A cysteine flanked by acidic side chains marks the site studied here, on subunit IIA of a PTS sugar transporter from Eubacteriales. The binder is a 76-residue minibinder with three helices. All structures and binding outcomes described below are computed, and none has been measured.

Target sequence: MEERKSKLFVCTHGRFGEELIRTAEMIVGEIKDVTPFSLLPGTSPEELKEAVRNELEKSSGESFLCLVDLLGGTPFNVMAEFRKEFDITIVTGLNLPMFLEAYGEFSGRPVRETAECAREALKDSGRVIKSIKAEEEDNGC

Starting binder sequence: MSLSAADFSDDAVQAYVQIVRRAARRVARESRRGGLSDEELYRRALRRLSRNFRNRPRLVGLARAAAELLLRRAAQ

In silico complex, binder last:
Amino acid sequence: MEERKSKLFVCTHGRFGEELIRTAEMIVGEIKDVTPFSLLPGTSPEELKEAVRNELEKSSGESFLCLVDLLGGTPFNVMAEFRKEFDITIVTGLNLPMFLEAYGEFSGRPVRETAECAREALKDSGRVIKSIKAEEEDNGC
Amino acid sequence: MSLSAADFSDDAVQAYVQIVRRAARRVARESRRGGLSDEELYRRALRRLSRNFRNRPRLVGLARAAAELLLRRAAQ
């Protein structure tokens, strides 16, 4: 079977993406095929853009899935600028369930389908678990 | 030869229970037939995930362990 030619990027404020990948390794084992980009204190958006361009230009004909922390933030804006030159799909609101879903799927499915799976994982992962005490008060116990 | 549930932490398997559940929901949405049992949905989800994860044996093992847990629950 032939592998799909897809790449998975994570682009975040600070080292959030790097640490999230390290955290995911506790679950899935060593991860070697995901590229983090970190906007560090004191670095400029232009420095981030150069780092991203360097990685994008190493590849020909590949599709890129990028997970970013905040919609509208600098990591998002830098990635979004490249959509005119490269086949990039972006998913915002990065958390661990989204990353695990994307990591599992990105080499075996089209990037657009993987992005929707990742977004579904994000939406599915948030739950409010009520206290037993609060539920008793609501029920008149 | 293949990895089993004993090779993974409980947290890792639980993370993959959620991944298998989501895959099963996608199978259900895509099915023309409708009315598939949970057992059938989980088996189809596992086949799809195993194909997608094929070059990463640890992920295949996690998906299998999680699907086995879900299948046991559905049979009870």

The cysteine is the target's Cys117, and its acidic neighbours include Glu101, Glu105, Glu120 and Asp124. The binder's first helix meets this patch with Arg22, Arg25, Arg26 and Arg29. A more hydrophobic stretch of the target, formed by Ile27, Val28, Leu100 and Tyr103, receives the binder's Ala12, Tyr16, Ile19, Leu59 and Leu62. The binder's second helix and the loop after it lie along target residues 103 to 109. Each round mutates the current lead, which at first is the starting design.

## Round 1: Position 26

Relative to the current lead, p.Arg26Lys is predicted to weaken the association with the target greatly. On the binder's first helix, Arg26 forms salt bridges with the target's Glu101, Glu105 and Glu120, lies near Arg109 and rests on Cys117. Lysine keeps only the cysteine contact. Positive charge alone appears insufficient, perhaps because a compact amine cannot span neighbouring carboxylates as arginine's broad guanidinium group can.

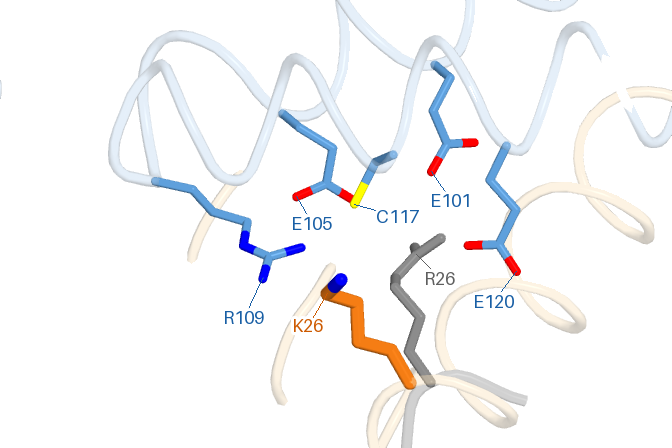
The p.Arg26Lys mutation beside the target's Glu101, Glu105, Cys117 and Glu120, with the old side chain gray, the new one orange and target residues blue. Dashes in these pictures mark polar contacts in a single prediction; the discussion ignores those that don't recur across predictions.

## Round 2: Position 22

In the model, the p.Arg22Tyr variant engages the target far less strongly than the current lead does. Arg22, a turn away from Arg26, pairs with the target's Glu101 and Asp124 while lying against Glu120 and Ala121. With tyrosine, the binder finds no reliable placement. A rigid, neutral ring is probably a poor substitute for a flexible cation among these acids.

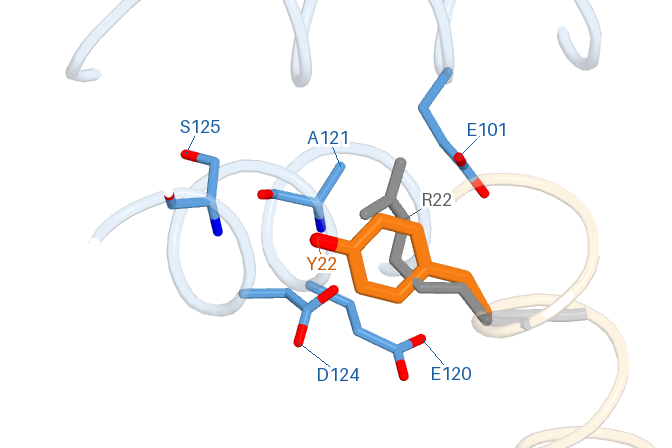
The p.Arg22Tyr variant laid onto the earlier pose, with the target's Glu101, Glu120, Ala121 and Asp124.

## Round 3: Position 53

Once the binder acquires p.Phe53Tyr, the complex is expected to be more stable. Both rings sit on the target's Gly104, where the absence of a side chain leaves room for a flat group from the second helix. Elsewhere, Arg26 loses its salt bridge to the target's Glu105, and the binder's Arg48 no longer lies near the like-charged Arg109. The added hydroxyl shows no hydrogen bond, so the source of the gain is unclear. This variant becomes the current lead.

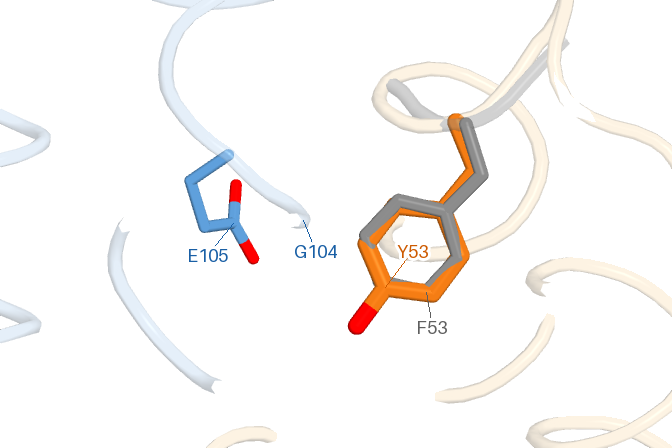
The p.Phe53Tyr mutation beside the target's Gly104 and Glu105.

## Round 4: Positions 51 and 52

Modelled in complex with the target, the p.Arg51Glu/p.Asn52Arg variant seems to bind about as well as the current lead. Both positions are on the second helix, and 51 makes no lasting target contact with either charge. Asn52 hydrogen-bonds to the target's Glu105 and touches Arg109. Arginine turns that bond into a salt bridge but brings positive charge close to Arg109. Neither mutation is kept.

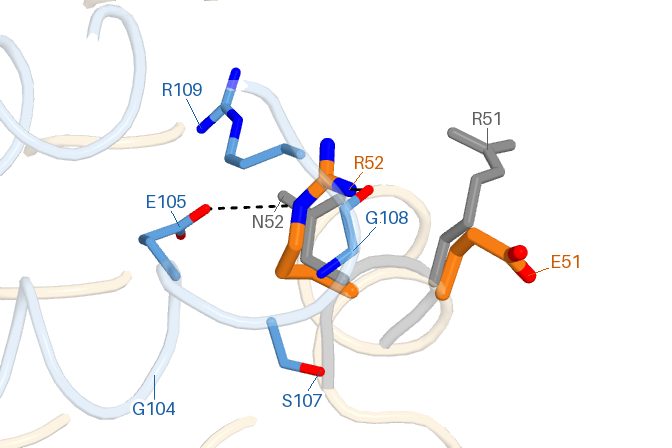
The p.Arg51Glu/p.Asn52Arg mutations, with the target's Glu105, Gly108 and Arg109.

## Round 5: Position 52

With p.Asn52Arg alone, the binder is expected to bind about as tightly as before. Arg52 again pairs with the target's Glu105 and approaches Arg109, while the binder's Arg26 is no longer close to Arg109. Attraction and repulsion may roughly cancel here, a reminder that a new salt bridge must be judged together with its surroundings. Asn52 stays.

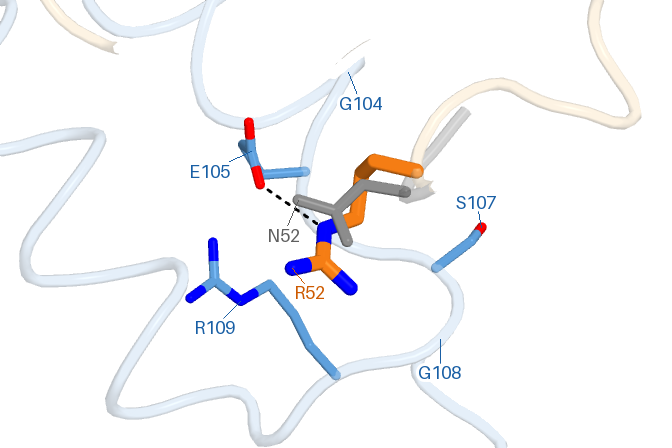
The p.Asn52Arg mutation beside the target's Glu105 and Arg109.

## Round 6: Position 2

Relative to the current lead, p.Ser2Glu leaves the predicted association essentially unaltered. This residue lies in the binder's N-terminal loop, where neither serine nor glutamate holds a contact with the target. The new charge apparently has nothing to act on, and it is not adopted.

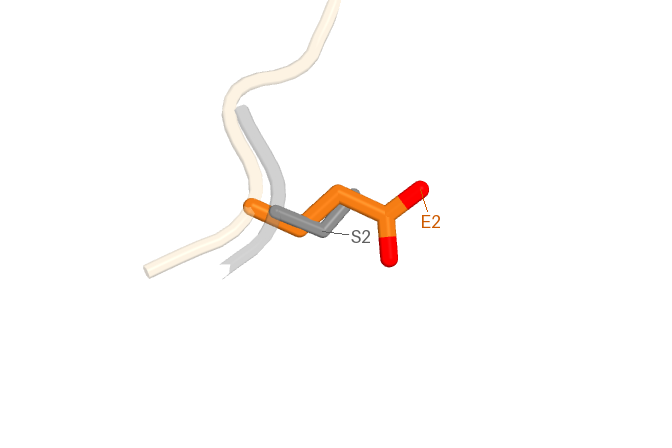
The p.Ser2Glu mutation, with no target residue near enough to be drawn.

## Round 7: Position 75

The p.Ala75Arg variant is computed to engage the target about as strongly as the current lead does. Position 75, at the end of the third helix, is away from the interface with either side chain. Extra positive charge seems to offer little without an acid in reach, so Ala75 remains.

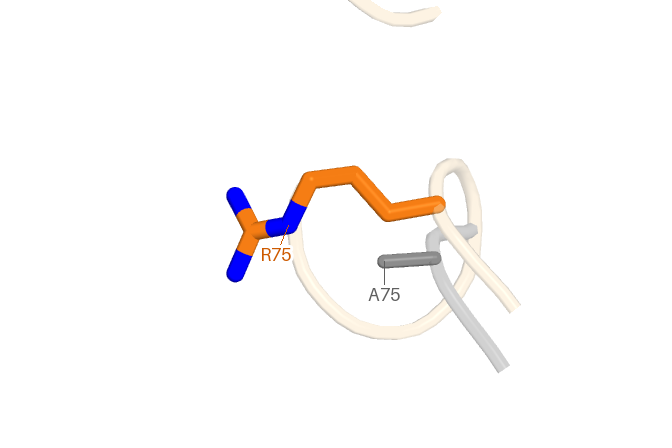
The p.Ala75Arg mutation, with no target residue close enough to appear.

## Round 8: Positions 25 and 26

Should the binder acquire p.Arg25His/p.Arg26Ile, the modelled complex becomes far less stable. In the current lead, Arg25 bridges to the target's Glu120 and Asp124, and Arg26 to Glu101 and Glu120. Histidine is shorter and mostly neutral, isoleucine is nonpolar, and the variant has no dependable docking arrangement. Lost charge pairing is the likely cause, though the share due to each mutation is unknown.

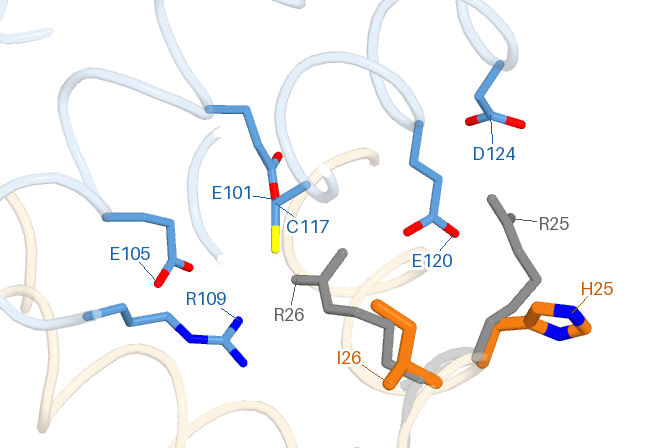
The p.Arg25His/p.Arg26Ile variant superposed on the earlier pose, with the target's Glu101, Cys117, Glu120 and Asp124.

## Round 9: Positions 19 and 56

The p.Ile19Lys/p.Arg56His variant, modelled with the target, appears to be a much weaker binder. Ile19, on the first helix, normally lies against the target's Leu100. In the current lead, the loop residue Arg56 forms a salt bridge with Asp33, hydrogen-bonds to the backbone of Tyr103 and leans on Tyr103 and Phe106. The variant's position on the target is uncertain. Placing a charge against leucine or withdrawing one from Asp33 could each be responsible, and both mutations are dropped.

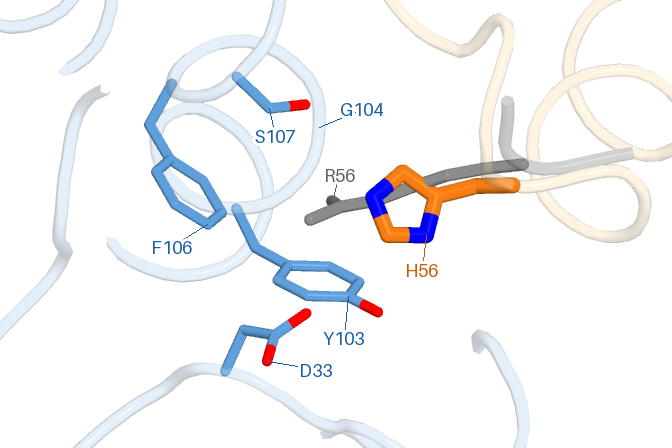
The p.Arg56His mutation beside the target's Asp33, Tyr103 and Phe106.

## Round 10: Positions 56 and 65

With p.Arg56Lys/p.Ala65Val, the binder is expected to bind more tightly. Lys56 preserves the salt bridge to the target's Asp33 and the packing against Tyr103, but gives up the backbone hydrogen bond and the Phe106 contact. Position 65, on the third helix, has no persistent target contact before or after. The binder's Tyr53 now also touches Glu105, while Tyr16 leaves Ile27 and Arg58 loses its hydrogen bond to the Val28 backbone.

These shifts do not readily explain the gain, and neither mutation can be credited separately. Both pass into the current lead.

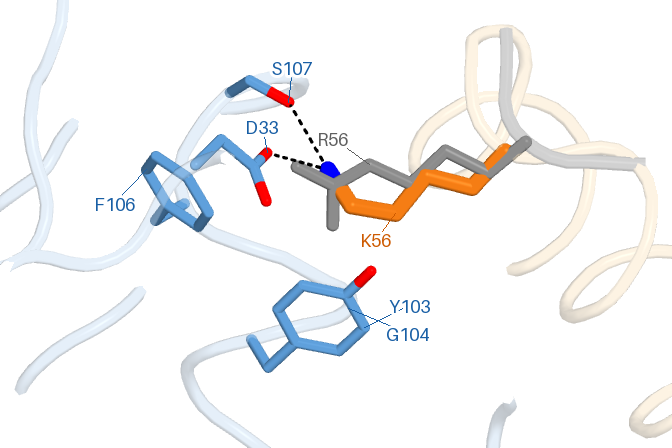
The p.Arg56Lys mutation beside the target's Asp33, Tyr103 and Phe106.

## Round 11: Position 22

Relative to the current lead, p.Arg22Lys sharply weakens the predicted association. Lysine retains the salt bridge to the target's Glu101, but loses the one to Asp124 and the packing on Glu120. Nearby, Arg26 lets go of Glu101 and Cys117, and Arg25 comes close to the target's like-charged Arg127. New packing by Tyr16 on Ile27 and Ile19 on Glu101 does not compensate. Together with the tyrosine result, this suggests that Arg22 needs both its charge and its shape.

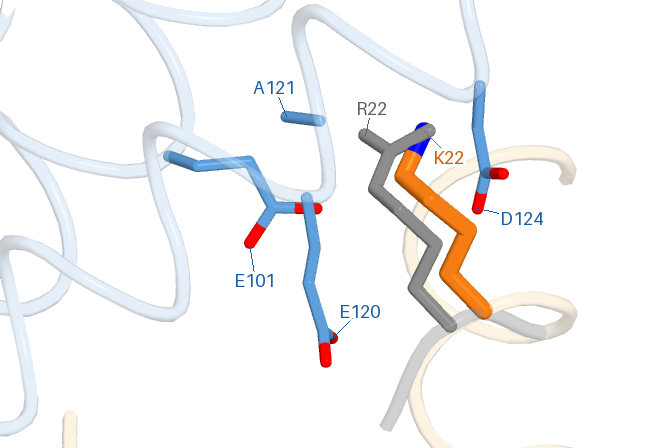
The p.Arg22Lys mutation among the target's Glu101, Glu120, Ala121 and Asp124.

## Round 12: Positions 16 and 26

The p.Tyr16Asn/p.Arg26Tyr variant is predicted to engage the target much less strongly than the current lead does. It replaces the first-helix ring that covers the target's Val28 with a small amide, and removes the charge that pairs with Glu101 and Glu120. No convincing pose emerges. Since even lysine fares badly at 26, that position could explain the loss, leaving the importance of Tyr16 unsettled.

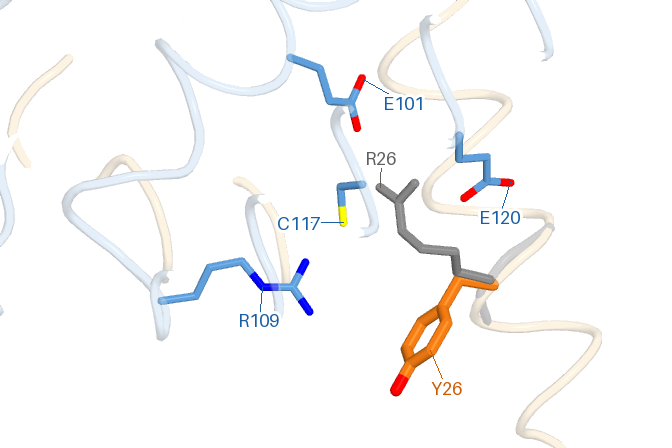
The p.Arg26Tyr mutation laid onto the earlier pose, with the target's Glu101, Arg109, Cys117 and Glu120.

## Round 13: Position 53

If the binder acquires p.Tyr53Phe, restoring its original residue, the complex is expected to be less stable. Phenylalanine covers the target's Gly104 and Glu105 just as tyrosine does. Arg26 regains its salt bridge to Glu105, and Asn52 shifts its packing from Glu105 to Gly108. The predictions thus prefer tyrosine in two different backgrounds, although the contacts do not show why. Tyr53 stays.

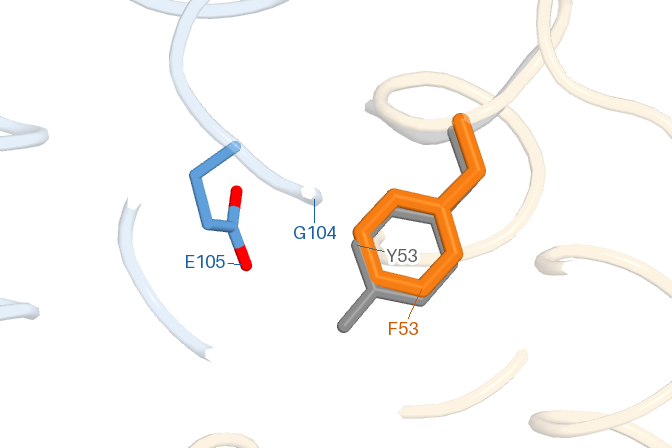
The p.Tyr53Phe mutation beside the target's Gly104 and Glu105.

## Round 14: Position 56

Modelled with the target, the p.Lys56Ala variant is seemingly a far weaker binder. A methyl group can neither pair with the target's Asp33 nor cover Tyr103 as the lysine chain does, and the binder no longer settles into a clear position. This single change suggests that the loop residue is an anchor, without separating the value of its charge from that of its length.

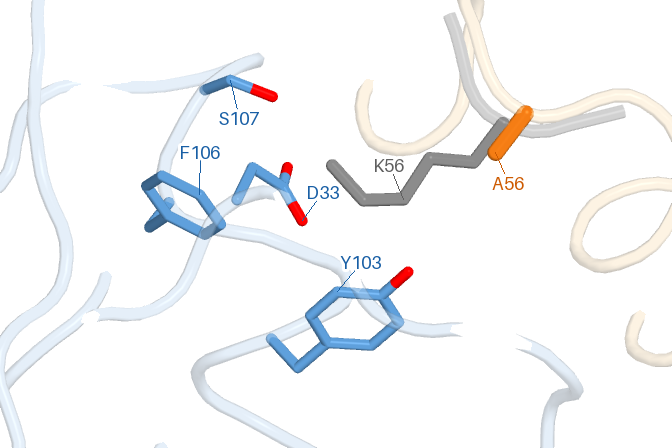
The p.Lys56Ala variant placed on the earlier pose, with the target's Asp33 and Tyr103.

## Round 15: Position 51

With p.Arg51Ser, the binder is expected to bind about as tightly as the current lead. Neither side chain maintains a contact with the target. As glutamate is also tolerated here in round 4, this second-helix position seems to contribute little to recognition. Arg51 is retained.

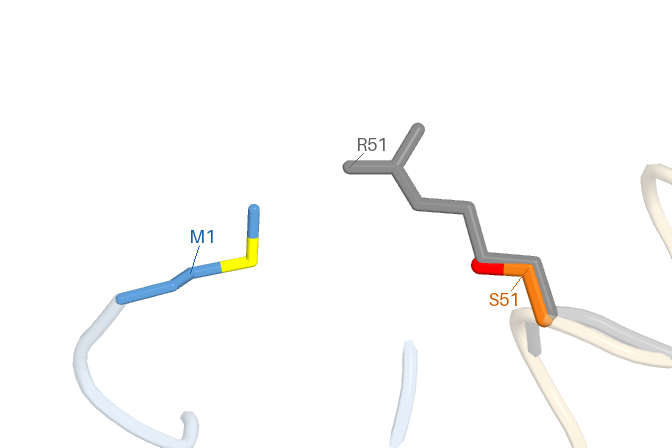
The p.Arg51Ser mutation, with the target's Met1.

## Round 16: Positions 54 and 56

Relative to the current lead, p.Arg54Gln/p.Lys56His greatly weakens the modelled association. The loop residue Arg54 only grazes the target's Met1, Glu2 and Gly108, and glutamine makes no regular contact. His56 still rests on Tyr103 but lacks the salt bridge to Asp33. That missing bridge is the more plausible cause, although a contribution from position 54 cannot be excluded.

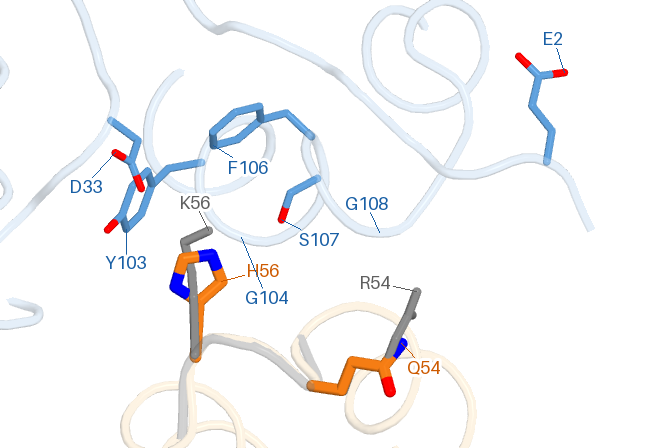
The p.Arg54Gln/p.Lys56His mutations, with the target's Glu2, Asp33, Tyr103 and Gly108.

## Round 17: Position 56

The p.Lys56Trp variant is computed to engage the target far less strongly than the current lead does. Tryptophan offers ample surface for packing on the target's Tyr103 but no charge for Asp33, and the model cannot place the binder with confidence. Small and bulky neutral residues both fare poorly here, which points to a need for a long, positively charged side chain.

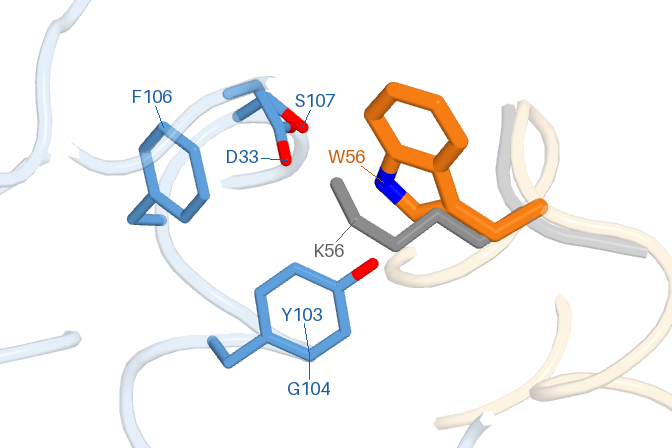
The p.Lys56Trp variant overlaid on the earlier pose, with the target's Asp33, Tyr103 and Phe106.

## Round 18: Positions 19 and 62

Should the binder acquire p.Ile19Glu/p.Leu62Gln, the complex is predicted to be much less stable. Ile19 lies on the target's Leu100, while Leu62, on the third helix, only brushes Ile27. With both made polar, no well-defined binding mode remains. A carboxylate facing leucine and close to an acidic patch is probably costly, but the glutamine may also matter, for instance by loosening the binder's own helical packing. Both are discarded.

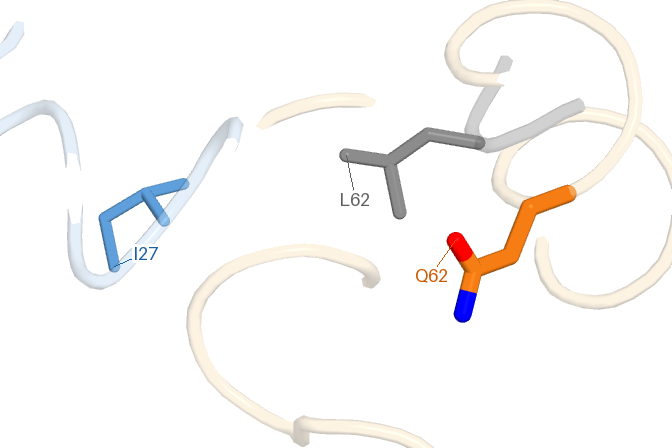
The p.Leu62Gln mutation laid onto the earlier pose, with the target's Ile27.

## The resulting design

The best design overall is the lead from round 10, carrying p.Phe53Tyr/p.Arg56Lys/p.Ala65Val. It is predicted to bind far better than the starting design, and its interface is modelled with confidence.

Final binder sequence: MSLSAADFSDDAVQAYVQIVRRAARRVARESRRGGLSDEELYRRALRRLSRNYRNKPRLVGLARVAAELLLRRAAQ

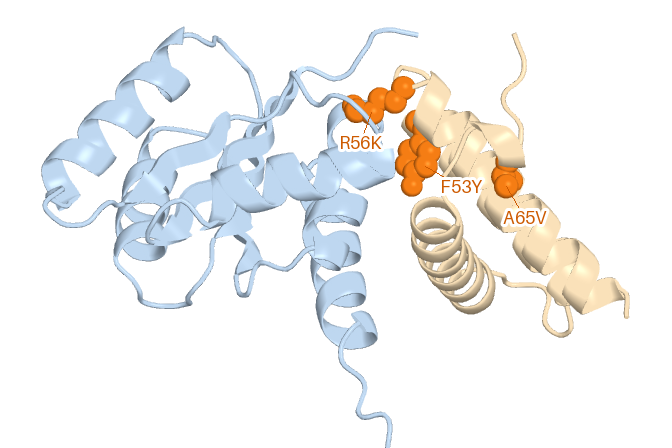
The whole final complex, with the target pale blue, the binder pale orange and the side chains that differ from the start as orange spheres.

## What the target asks of a binder

The predictions favor arginine at binder positions 22 and 26, facing the target's Glu101, Glu120 and Asp124, where even lysine is a poor replacement. Arg25 and Arg29 extend this charged network, though neither is tested alone. Position 56 calls for a long cation, lysine or arginine, that reaches Asp33 while lying on Tyr103. At 53, tyrosine is preferred to phenylalanine over Gly104 and Glu105.

The favored design also keeps Ile19 on the target's Leu100, Ala12 on Ile27, and Tyr16 and Leu59 on Val28, although the evidence for these hydrophobic contacts comes only from paired mutations or from the structure itself. The binder's Asn52 and Asn55 add hydrogen bonds to Glu105 and Glu3.

The changes to avoid are replacing Arg22 or Arg26, neutralizing position 56 and, more tentatively, putting a charge at 19. The substitutions tried at 2, 51, 52 and 75 make little predicted difference. Positive charge is favored where it fits the target's carboxylates closely and brings little when added elsewhere.